A binding site that mixes water-shy side chains with charged ones poses a chemical problem: a binder must cover the nonpolar surface without leaving nearby charges stripped of water and unpaired. Here a nanobody meets such a site on a Paenibacillus histidine kinase, whose sequence below may represent just one domain. All structures are modelled, so every effect on binding is a prediction, not a measurement.

Target: MIHIAVCDDDLPTTDLVERLILGTQNNFSEKIDISIFYSGESFSKAIQRSCPFDIILMDIEMEGMDGIKAGYVLRANDENDIVQLIYISSHEEYHLQLFDVQPSGFIKKPIEPQIFKHKLISTIQKVIRKRQQGKKNFLPVHQKGKEVLTPFRDIVYLESNIRRVFLYTKNEKIEYYSTLNEEEQKLPVSVFIRIHQSYIVNFYFIKEISYKKVVLVTGKELPISEKKSVSVRKNYLKFRGNLVG

Starting nanobody: QVKLEESGGGSVQTGGSLRLTCAASGRTSSLGAMGWFRQAPGKEREFVSGILLDADYTGYADSVKGRFTISRDNAKNTVDLQMNSLKPEDTAIYYCAASPRPGRLSRADEYPYWGQGTQVTVSS

Predicted starting complex, target first:
């Protein structure tokens, strides 16, 4: 779900912006959720603890707290650095005053529907890409109704345990319901290799490789299946070649 | 050039209160944010509380929420930290910091101006 906030004290403008946002829904499989704020104060209160929005469309000129001050409130918490902030204003000269707010974009009033939609679609695509980039660097692990994202760089090896997998990281051992066949499909082949029916290992943690075993940097020794011995050694040589080149 | 002077430190028993004041002098009209940091012996400096001067926004570290209140007096260019329900864990040197640009309140590296610090000691 993509969460979009609209903050403008002008009702016709919020109505227009809401319609334009909803008009982009067919471009995305993700649901779009819209929250409308008619003041900088109400927006600031809504984000006081944490900001639930991915994209904020902010009018600059509002009575009371203006959009620049609302932007300062947003950026005062560094957890909000990833939030996409787009200003809407009749006055392009604000562009220099907005440097400290670090906006993602600016839309000039009067709002041109085609220009607005193009900017919004591009911004939504950026949010989706950043979410996908985060998933590419992490293994999702499901335990007791929670999803824990484990960085690939921290995973030393995986071990099969009946209907469960042991995930061995640098710091801990995690047990969860899965199979090595399922986990192998989620792991990048440039970083991980199945050496045995019971083991998947991270190439970066291999200290030594021999005919029948892998010795990890931790000192742990893991067997290589006889059927996999040739393929494991070929893939390890390829990995070492890529480290140099 | 901005100078910061802390006052109001001292010794207090657990459960007591203190009020710290940071007075800013010099080119203070350009300040956008002010904050309080503290450093206990053998520990790294940590964020306590901060305030945006132009946006009426305050932030607090989780360890002090509900006990400490940051406030400002624009006429005097001062920022106060009211510290209530003090604990021995609050014992530290408290530093005032200021920045000409609004920024991330909890990030010490965003503050170019620092005071000399004032000692707060909370005895059991």
């Amino acid at each position: 779900m993509i969460h979009i906030a609209v903050c403008d004290d002008d009702l016709p403008t919020t109505d227009l912006v809401e319609r334009l946002i909803l008009g982009t829904q067919n471009n995305f499989s993700e649901k779009i959720d819209i929250s409308i704020f008619y003041s900088g104060e109400s927006f600031s209160k809504a984000i006081q603890r944490s900001c639930p929005f991915d994209i904020i469309l902010m009018d600059i000129e509002m009575e009371g707290m203006d959009g620049i001050k609302a932007g300062y409130v947003l950026r005062a918490n560094d957890e909000n650095d990833i939030v996409q902030l787009i200003y809407i204003s009749s006055h392009e000269e604000y562009h220099l005053q907005l440097f400290d707010v670090q906006p993602s974009g600016f839309i000039k009033k009067p709002i041109e529907p085609q220009i607005f939609k193009h900017k919004l679609i591009s911004t939504i695509q950026k949010v989706i890409r950043k979410r996908q980039q985060g998933k590419k660097n992490f293994l999702p692990v499901h335990q007791k109704g929670k999803e824990v994202l484990t960085p690939f760089r921290d995973i030393v090896y995986l071990e099969s345990n009946i209907r469960r997998v042991f995930l061995y990281t640098k710091n801990e051992k995690i047990e969860y319901y899965s199979t090595l066949n399922e986990e192998e499909q989620k792991l990048p082949v440039s970083v991980f290799i199945r050496i045995h029916q019971s083991y998947i290992v991270n190439f970066y943690f291999i200290k030594e490789i021999s005919y029948k075993k892998v010795v990890l940097v931790t000192g742990k020794e893991l067997p290589i299946s006889e059927k996999k011995s040739v393929s494991v050694r070929k893939n390890y040589l390829k990995f070492r070649g890529n480290l140099v080149g | 050039q901005v100078k910061l002077e802390e006052s109001g430190g001292g010794s207090v028993q657990t459960g007591g209160s203190l009020r710290l004041t940071c007075a800013a002098s010099g080119r203070t009209s350009s300040l956008g944010a002010m904050g309080w940091f503290r450093q206990a012996p053998g520990k790294e400096r940590e964020f306590v509380s901060g305030i945006l001067l132009d946006a009426d926004y305050t932030g607090y570290a989780d360890s002090v929420k509900g006990r400490f209140t940051i406030s400002r007096d624009n006429a005097k260019n001062t920022v106060d930290l009211q510290m209530n329900s003090l604990k021995p864990e609050d014992t530290a040197i408290y530093y005032c910091a200021a920045s000409p640009r609004p920024g991330r309140l909890s990030r010490a590296d965003e503050y170019p101006y620092w005071g000399q610090g004032t000692q707060v000691t909370v005895s059991s």

Numbering runs sequentially along each chain, not by an antibody scheme. Substitutions are always in the binder, in its CDR loops. Each variant is built on and compared with the running best, initially the starting nanobody.

## Variant 1

What does R101Q+P102N do in CDR3?

Prediction: Binding weakens. In the running best, R101 forms a salt bridge with target D100, and P102 rests against target Y72. The variant has no reliable pose. Losing the charge, the rigid proline ring or both could be responsible.

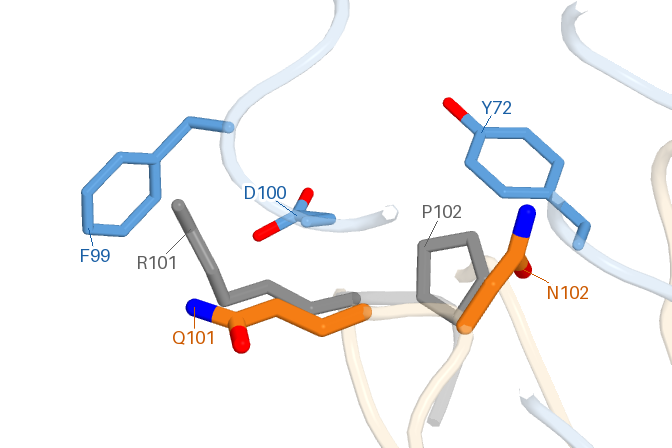
R101Q+P102N overlaid on the earlier pose near target Y72, F99 and D100, with old side chains gray, new ones orange and target residues blue. The close-ups each come from a single predicted structure, whose polar contacts are dashed; only those that persist from model to model count as bonds in the text.

## Variant 2

How does Y57F fare in CDR2?

Prediction: The modelled interaction gets weaker. Y57 lies against target Q48, V73 and A76, whereas the F57 variant cannot be placed with confidence. Only the hydroxyl is removed, so it seems to matter, perhaps by suiting the polar Q48.

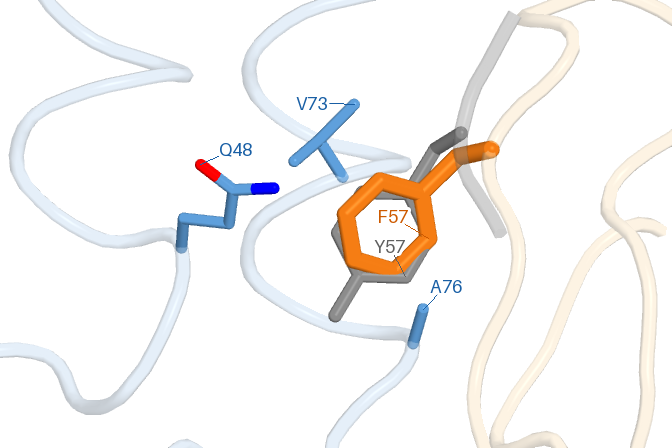
Y57F beside target Q48, V73 and A76.

## Variant 3

What follows from Y57M+G103V, in CDR2 and CDR3?

Prediction: The pair is harmful, and the pose becomes uncertain. Flexible methionine replaces the ring covering target Q48, V73 and A76. G103 only grazes target R75 and A76, but valine could crowd them or restrict the loop.

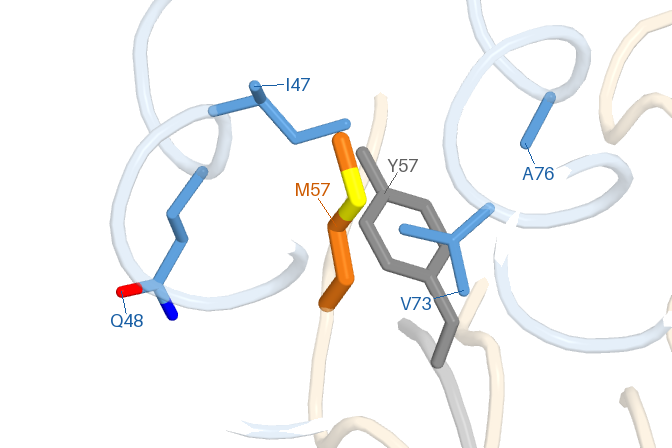
Y57M with target I47, Q48, V73 and A76.

## Variant 4

How does CDR3 respond to P102F+R104S?

Prediction: The variant binds more weakly. P102 meets target Y72, while R104 lies on target D78 and pairs with D81. No dependable pose remains. Phenylalanine may be too bulky, and serine has no charge, but their effects cannot be separated.

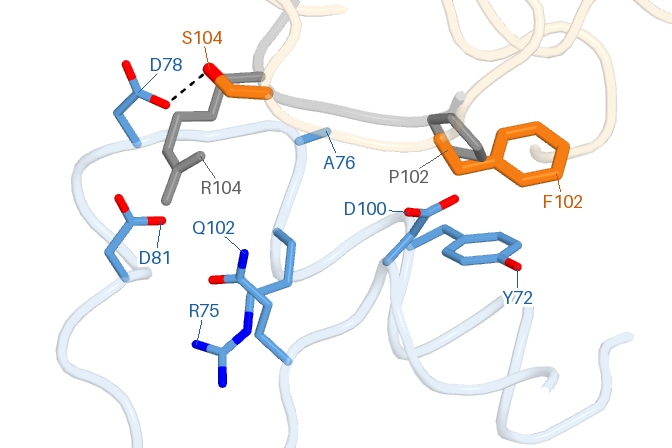
P102F+R104S among target Y72, R75, A76, D78, D81, D100 and Q102.

## Variant 5

What happens with R101F+S106R in CDR3?

Prediction: The modelled interface deteriorates, leaving no clear pose. Phenylalanine cannot keep the R101 salt bridge to target D100. S106 only brushes target D78, and any attraction from an arginine there evidently does not compensate.

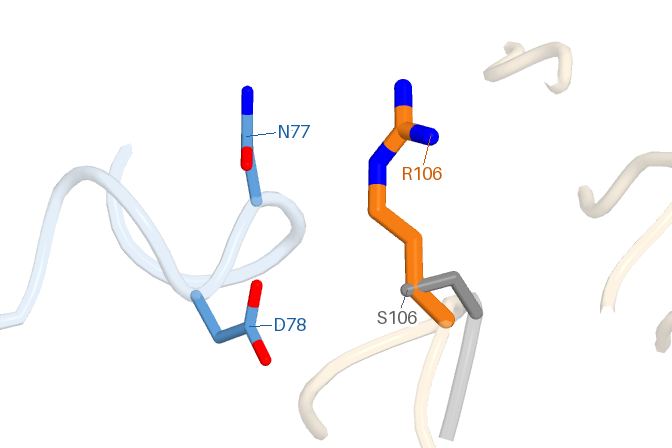
S106R near target N77 and D78.

## Variant 6

What is the effect of R104P+R107Y in CDR3?

Prediction: It weakens binding. R104 pairs with target D81 and R107 with target D78, and without them the model finds no convincing pose. Removing both positive charges plausibly leaves this acidic patch without a partner.

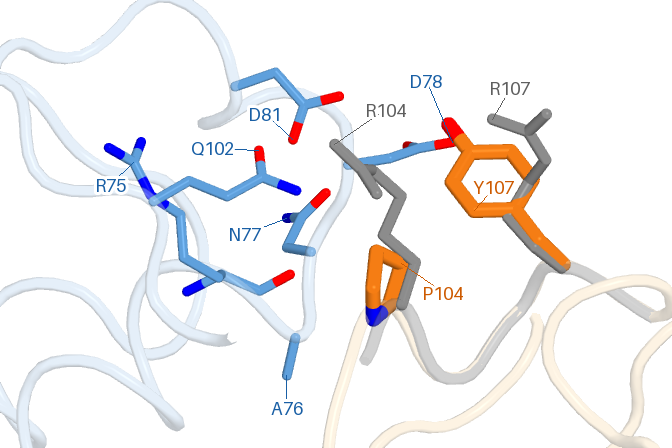
R104P+R107Y laid onto the earlier pose, with target R75, A76, N77, D78, D81 and Q102.

## Variant 7

How does D54E+R104P, in CDR2 and CDR3, compare?

Prediction: It binds more tightly and becomes the running best. E54, like D54, only skims target K69. P104 gives up the salt bridge to target D81 but still touches D78, against which R107 now packs too. Proline may stiffen the loop, though neither substitution is isolated. Its acceptance here points toward R107Y as the trouble in variant 6.

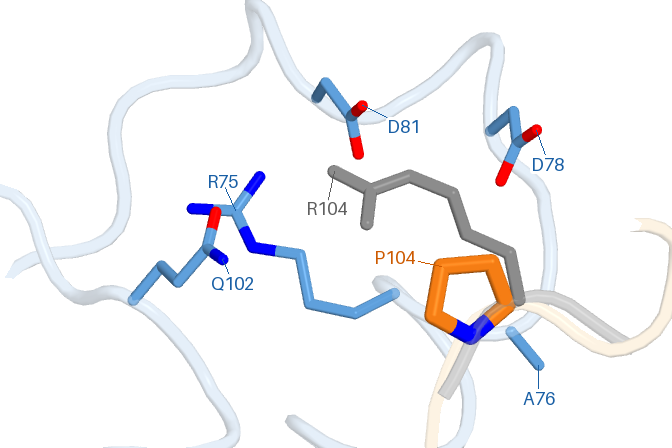
R104P with target R75, A76, D78, D81 and Q102.

## Variant 8

What does P102V alone do in CDR3?

Prediction: Binding is much weaker. P102 sits against target Y72, and with valine the pose is no longer trustworthy. Valine is nonpolar and similar in size, so proline's ring shape or backbone constraint probably matters.

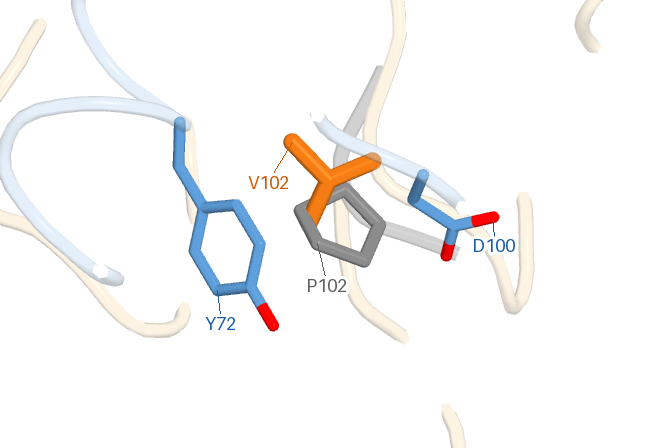
P102V beside target Y72 and D100.

## Variant 9

What comes of L52G+D56G+R101Y+R107Q, across CDR2 and CDR3?

Prediction: The modelled interface deteriorates sharply, with no credible pose. Glycine removes the L52 side chain that covers target Y72, V73 and A76. The arginines touching target D100 and D78 also go, while D56 has no lasting contact to lose. No single substitution can be blamed.

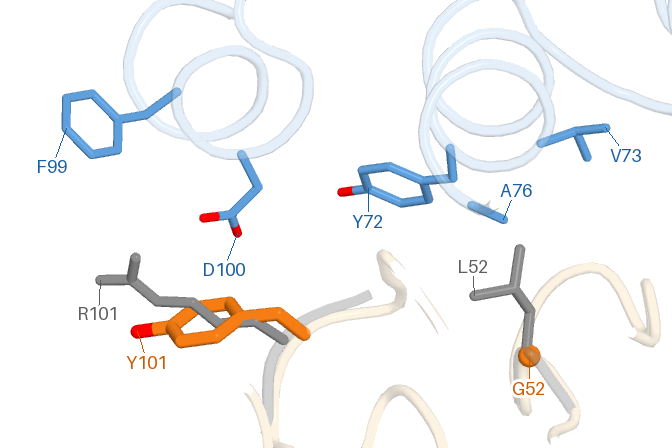
L52G and R101Y superimposed on the earlier pose, with target Y72, V73, A76, F99 and D100.

## Variant 10

How does A55V+P104K fare in CDR2 and CDR3?

Prediction: Binding is about unchanged, and the running best stays. V55 packs against target K69 and V73, which alanine hardly reaches. K104 keeps the contact with target D78, pairs with D81 and hydrogen-bonds to the R75 backbone. These additions bring no net gain, perhaps because they cost loop rigidity and contact with water.

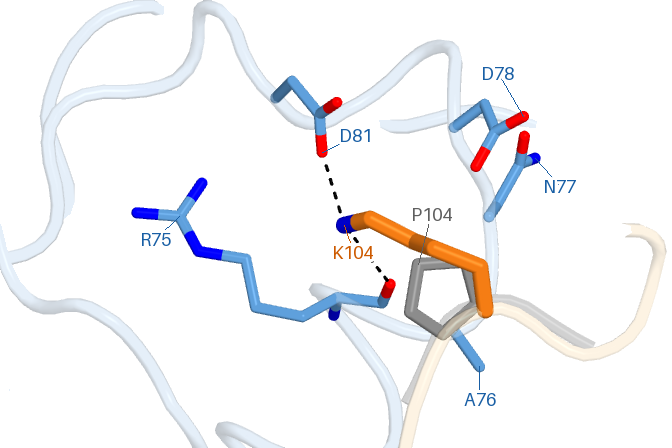
P104K among target R75, A76, N77, D78 and D81.

## Variant 11

What follows from S99K in CDR3?

Prediction: It strengthens binding and is carried forward. Neither serine nor lysine holds a contact with the target, but binder P102 now also rests against target D100. The effect seems indirect, possibly through loop shape or added positive charge near an acidic surface.

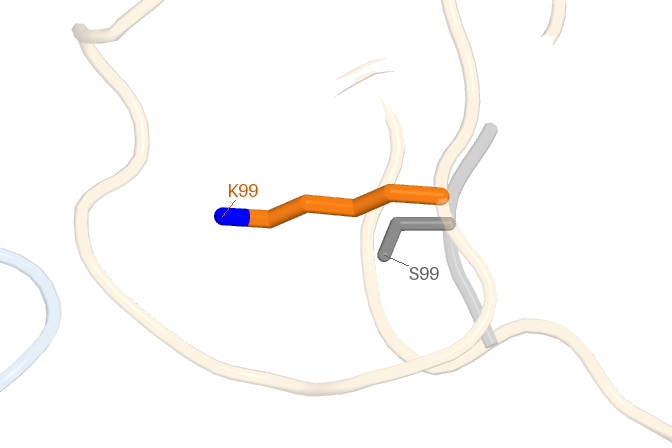
S99K, with no target residue close enough to draw.

## Variant 12

What does A55V+P112N do in CDR2 and CDR3?

Prediction: The modelled interaction gets stronger, and both substitutions are kept. The larger V55 turns a glancing touch on target K69 into packing, while position 112 stays off the target. Since A55V also appears in variant 10 without a net gain, it cannot take the credit alone.

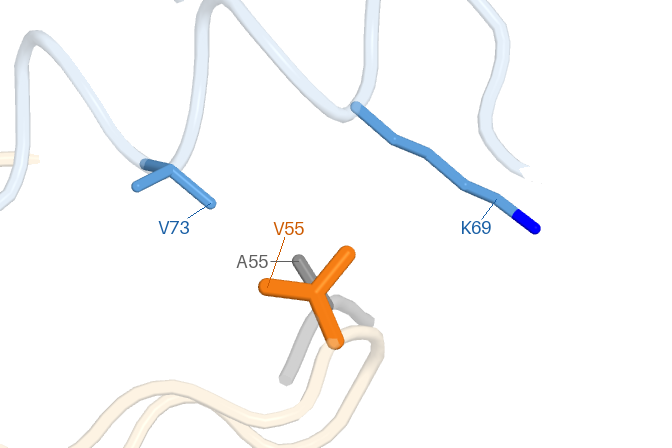
A55V next to target K69 and V73.

## Variant 13

How does E54S+P102A+L105S+R107Q, across CDR2 and CDR3, compare?

Prediction: It binds far more weakly, and no pose is reliable. In the running best, E54 grazes target Y72, P102 packs against Y72 and D100, and R107 bridges to D78 and D81. L105 lies on target A76, and their backbones share a hydrogen bond. Serine could keep that bond in principle, but shrinking nonpolar side chains while removing charges probably costs too much.

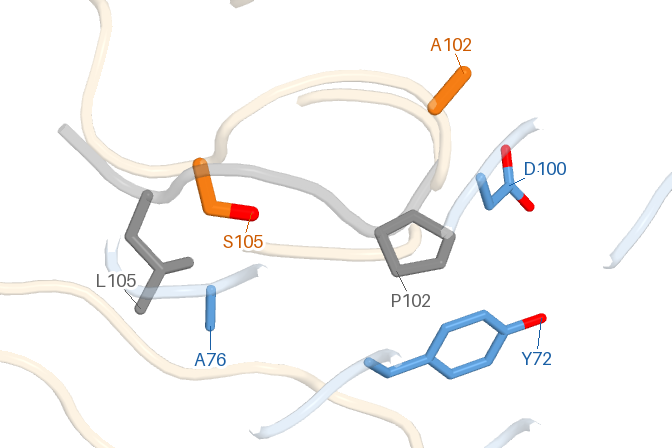
P102A and L105S overlaid on the earlier pose, with target Y72, A76 and D100.

## Variant 14

What is the effect of G32A+S106R in CDR1 and CDR3?

Prediction: The pair is harmless but no help, and is not kept. Position 32 stays clear of the target. S106 hydrogen-bonds to target D78, whereas R106 merely brushes N77 and D78. This tolerance suggests that R101F is the likelier problem in variant 5.

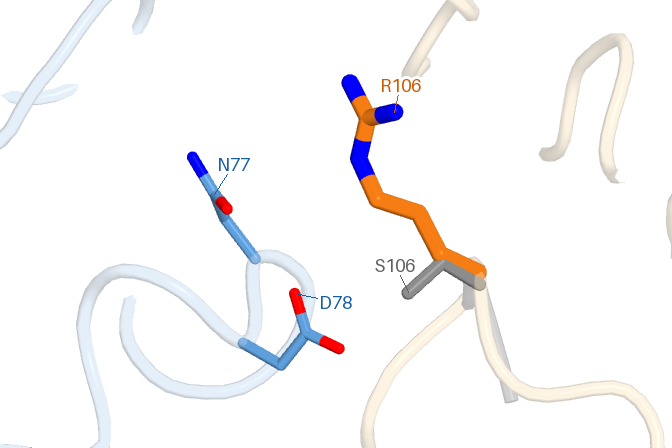
S106R beside target N77 and D78.

## Variant 15

What happens with R101D in CDR3?

Prediction: The modelled interaction gets weaker. The salt bridge to target D100 gives way to neighbouring negative charges, which should repel. Binder Y57 also loses its contact with target Q48. This single substitution supports a preference for positive charge at 101.

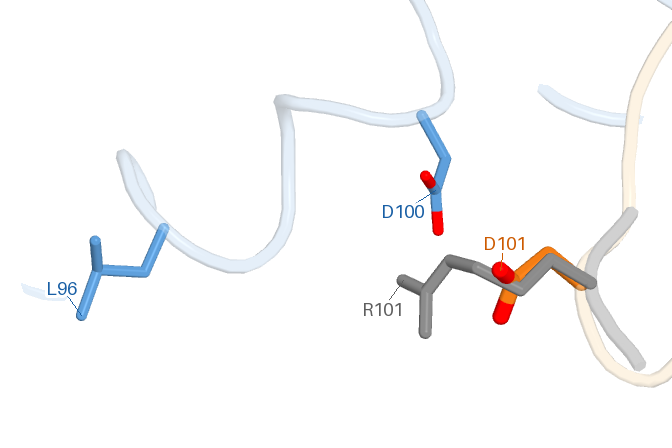
R101D near target L96 and D100.

## Variant 16

What comes of S29F+G32A+D56G+D109E, spread over all three CDRs?

Prediction: The modelled interface improves, giving a new running best. None of these positions holds a target contact before or after. Elsewhere, binder E54 now packs against target K69 and forms a salt bridge with it, and binder L52 regains contact with target V73. The loops may settle differently, but the contacts do not reveal which substitution is responsible.

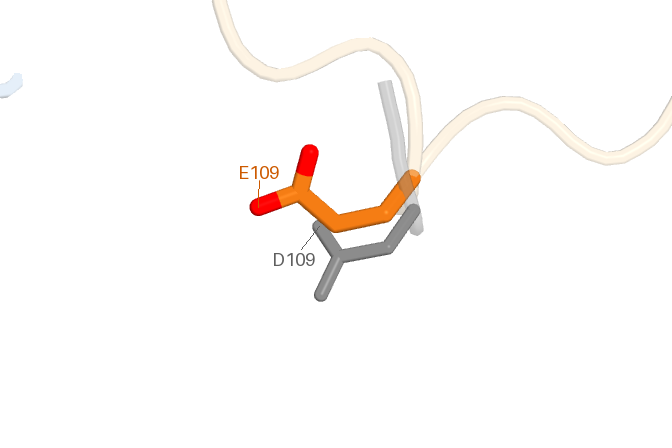
D109E, with no target residue near enough to show.

## What this target wants

The overall best is variant 16, which carries S29F+G32A+D54E+A55V+D56G+S99K+R104P+D109E+P112N. It is predicted to bind far more tightly than the starting nanobody, and its modelled interface is moderately confident.

Final nanobody: QVKLEESGGGSVQTGGSLRLTCAASGRTFSLAAMGWFRQAPGKEREFVSGILLEVGYTGYADSVKGRFTISRDNAKNTVDLQMNSLKPEDTAIYYCAAKPRPGPLSRAEEYNYWGQGTQVTVSS

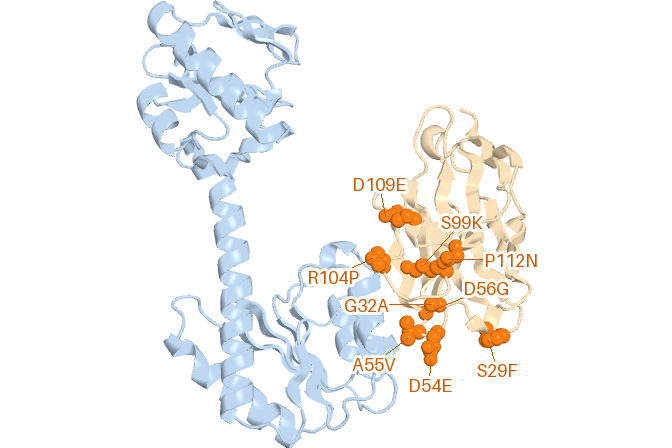
The whole final complex, with the target pale blue, the binder pale orange and side chains that differ from the start as orange spheres.

The predictions favor close packing over the target's helical Y72, V73 and A76. Binder Y57, which also reaches target Q48, does best with its hydroxyl, and P102 with its ring against target Y72. The leucines at binder 52 and 105 complete this cover, with the L105 backbone bonded to target A76, though neither is tested alone.

Around that patch, the predictions favor complementary charges: binder R101 for target D100, and R107 for D78 and D81. In the final model, binder E54 pairs with target K69, and V55 packs against target M65 and K69. Binder 104 need not be charged, as proline is accepted, and 106 tolerates serine or arginine.

The models argue against an acid at binder 101, replacing Y57 or P102, and combinations that remove R107 or shrink the leucines. They favor keeping these anchors while varying nearby loop positions, including those that never touch the target.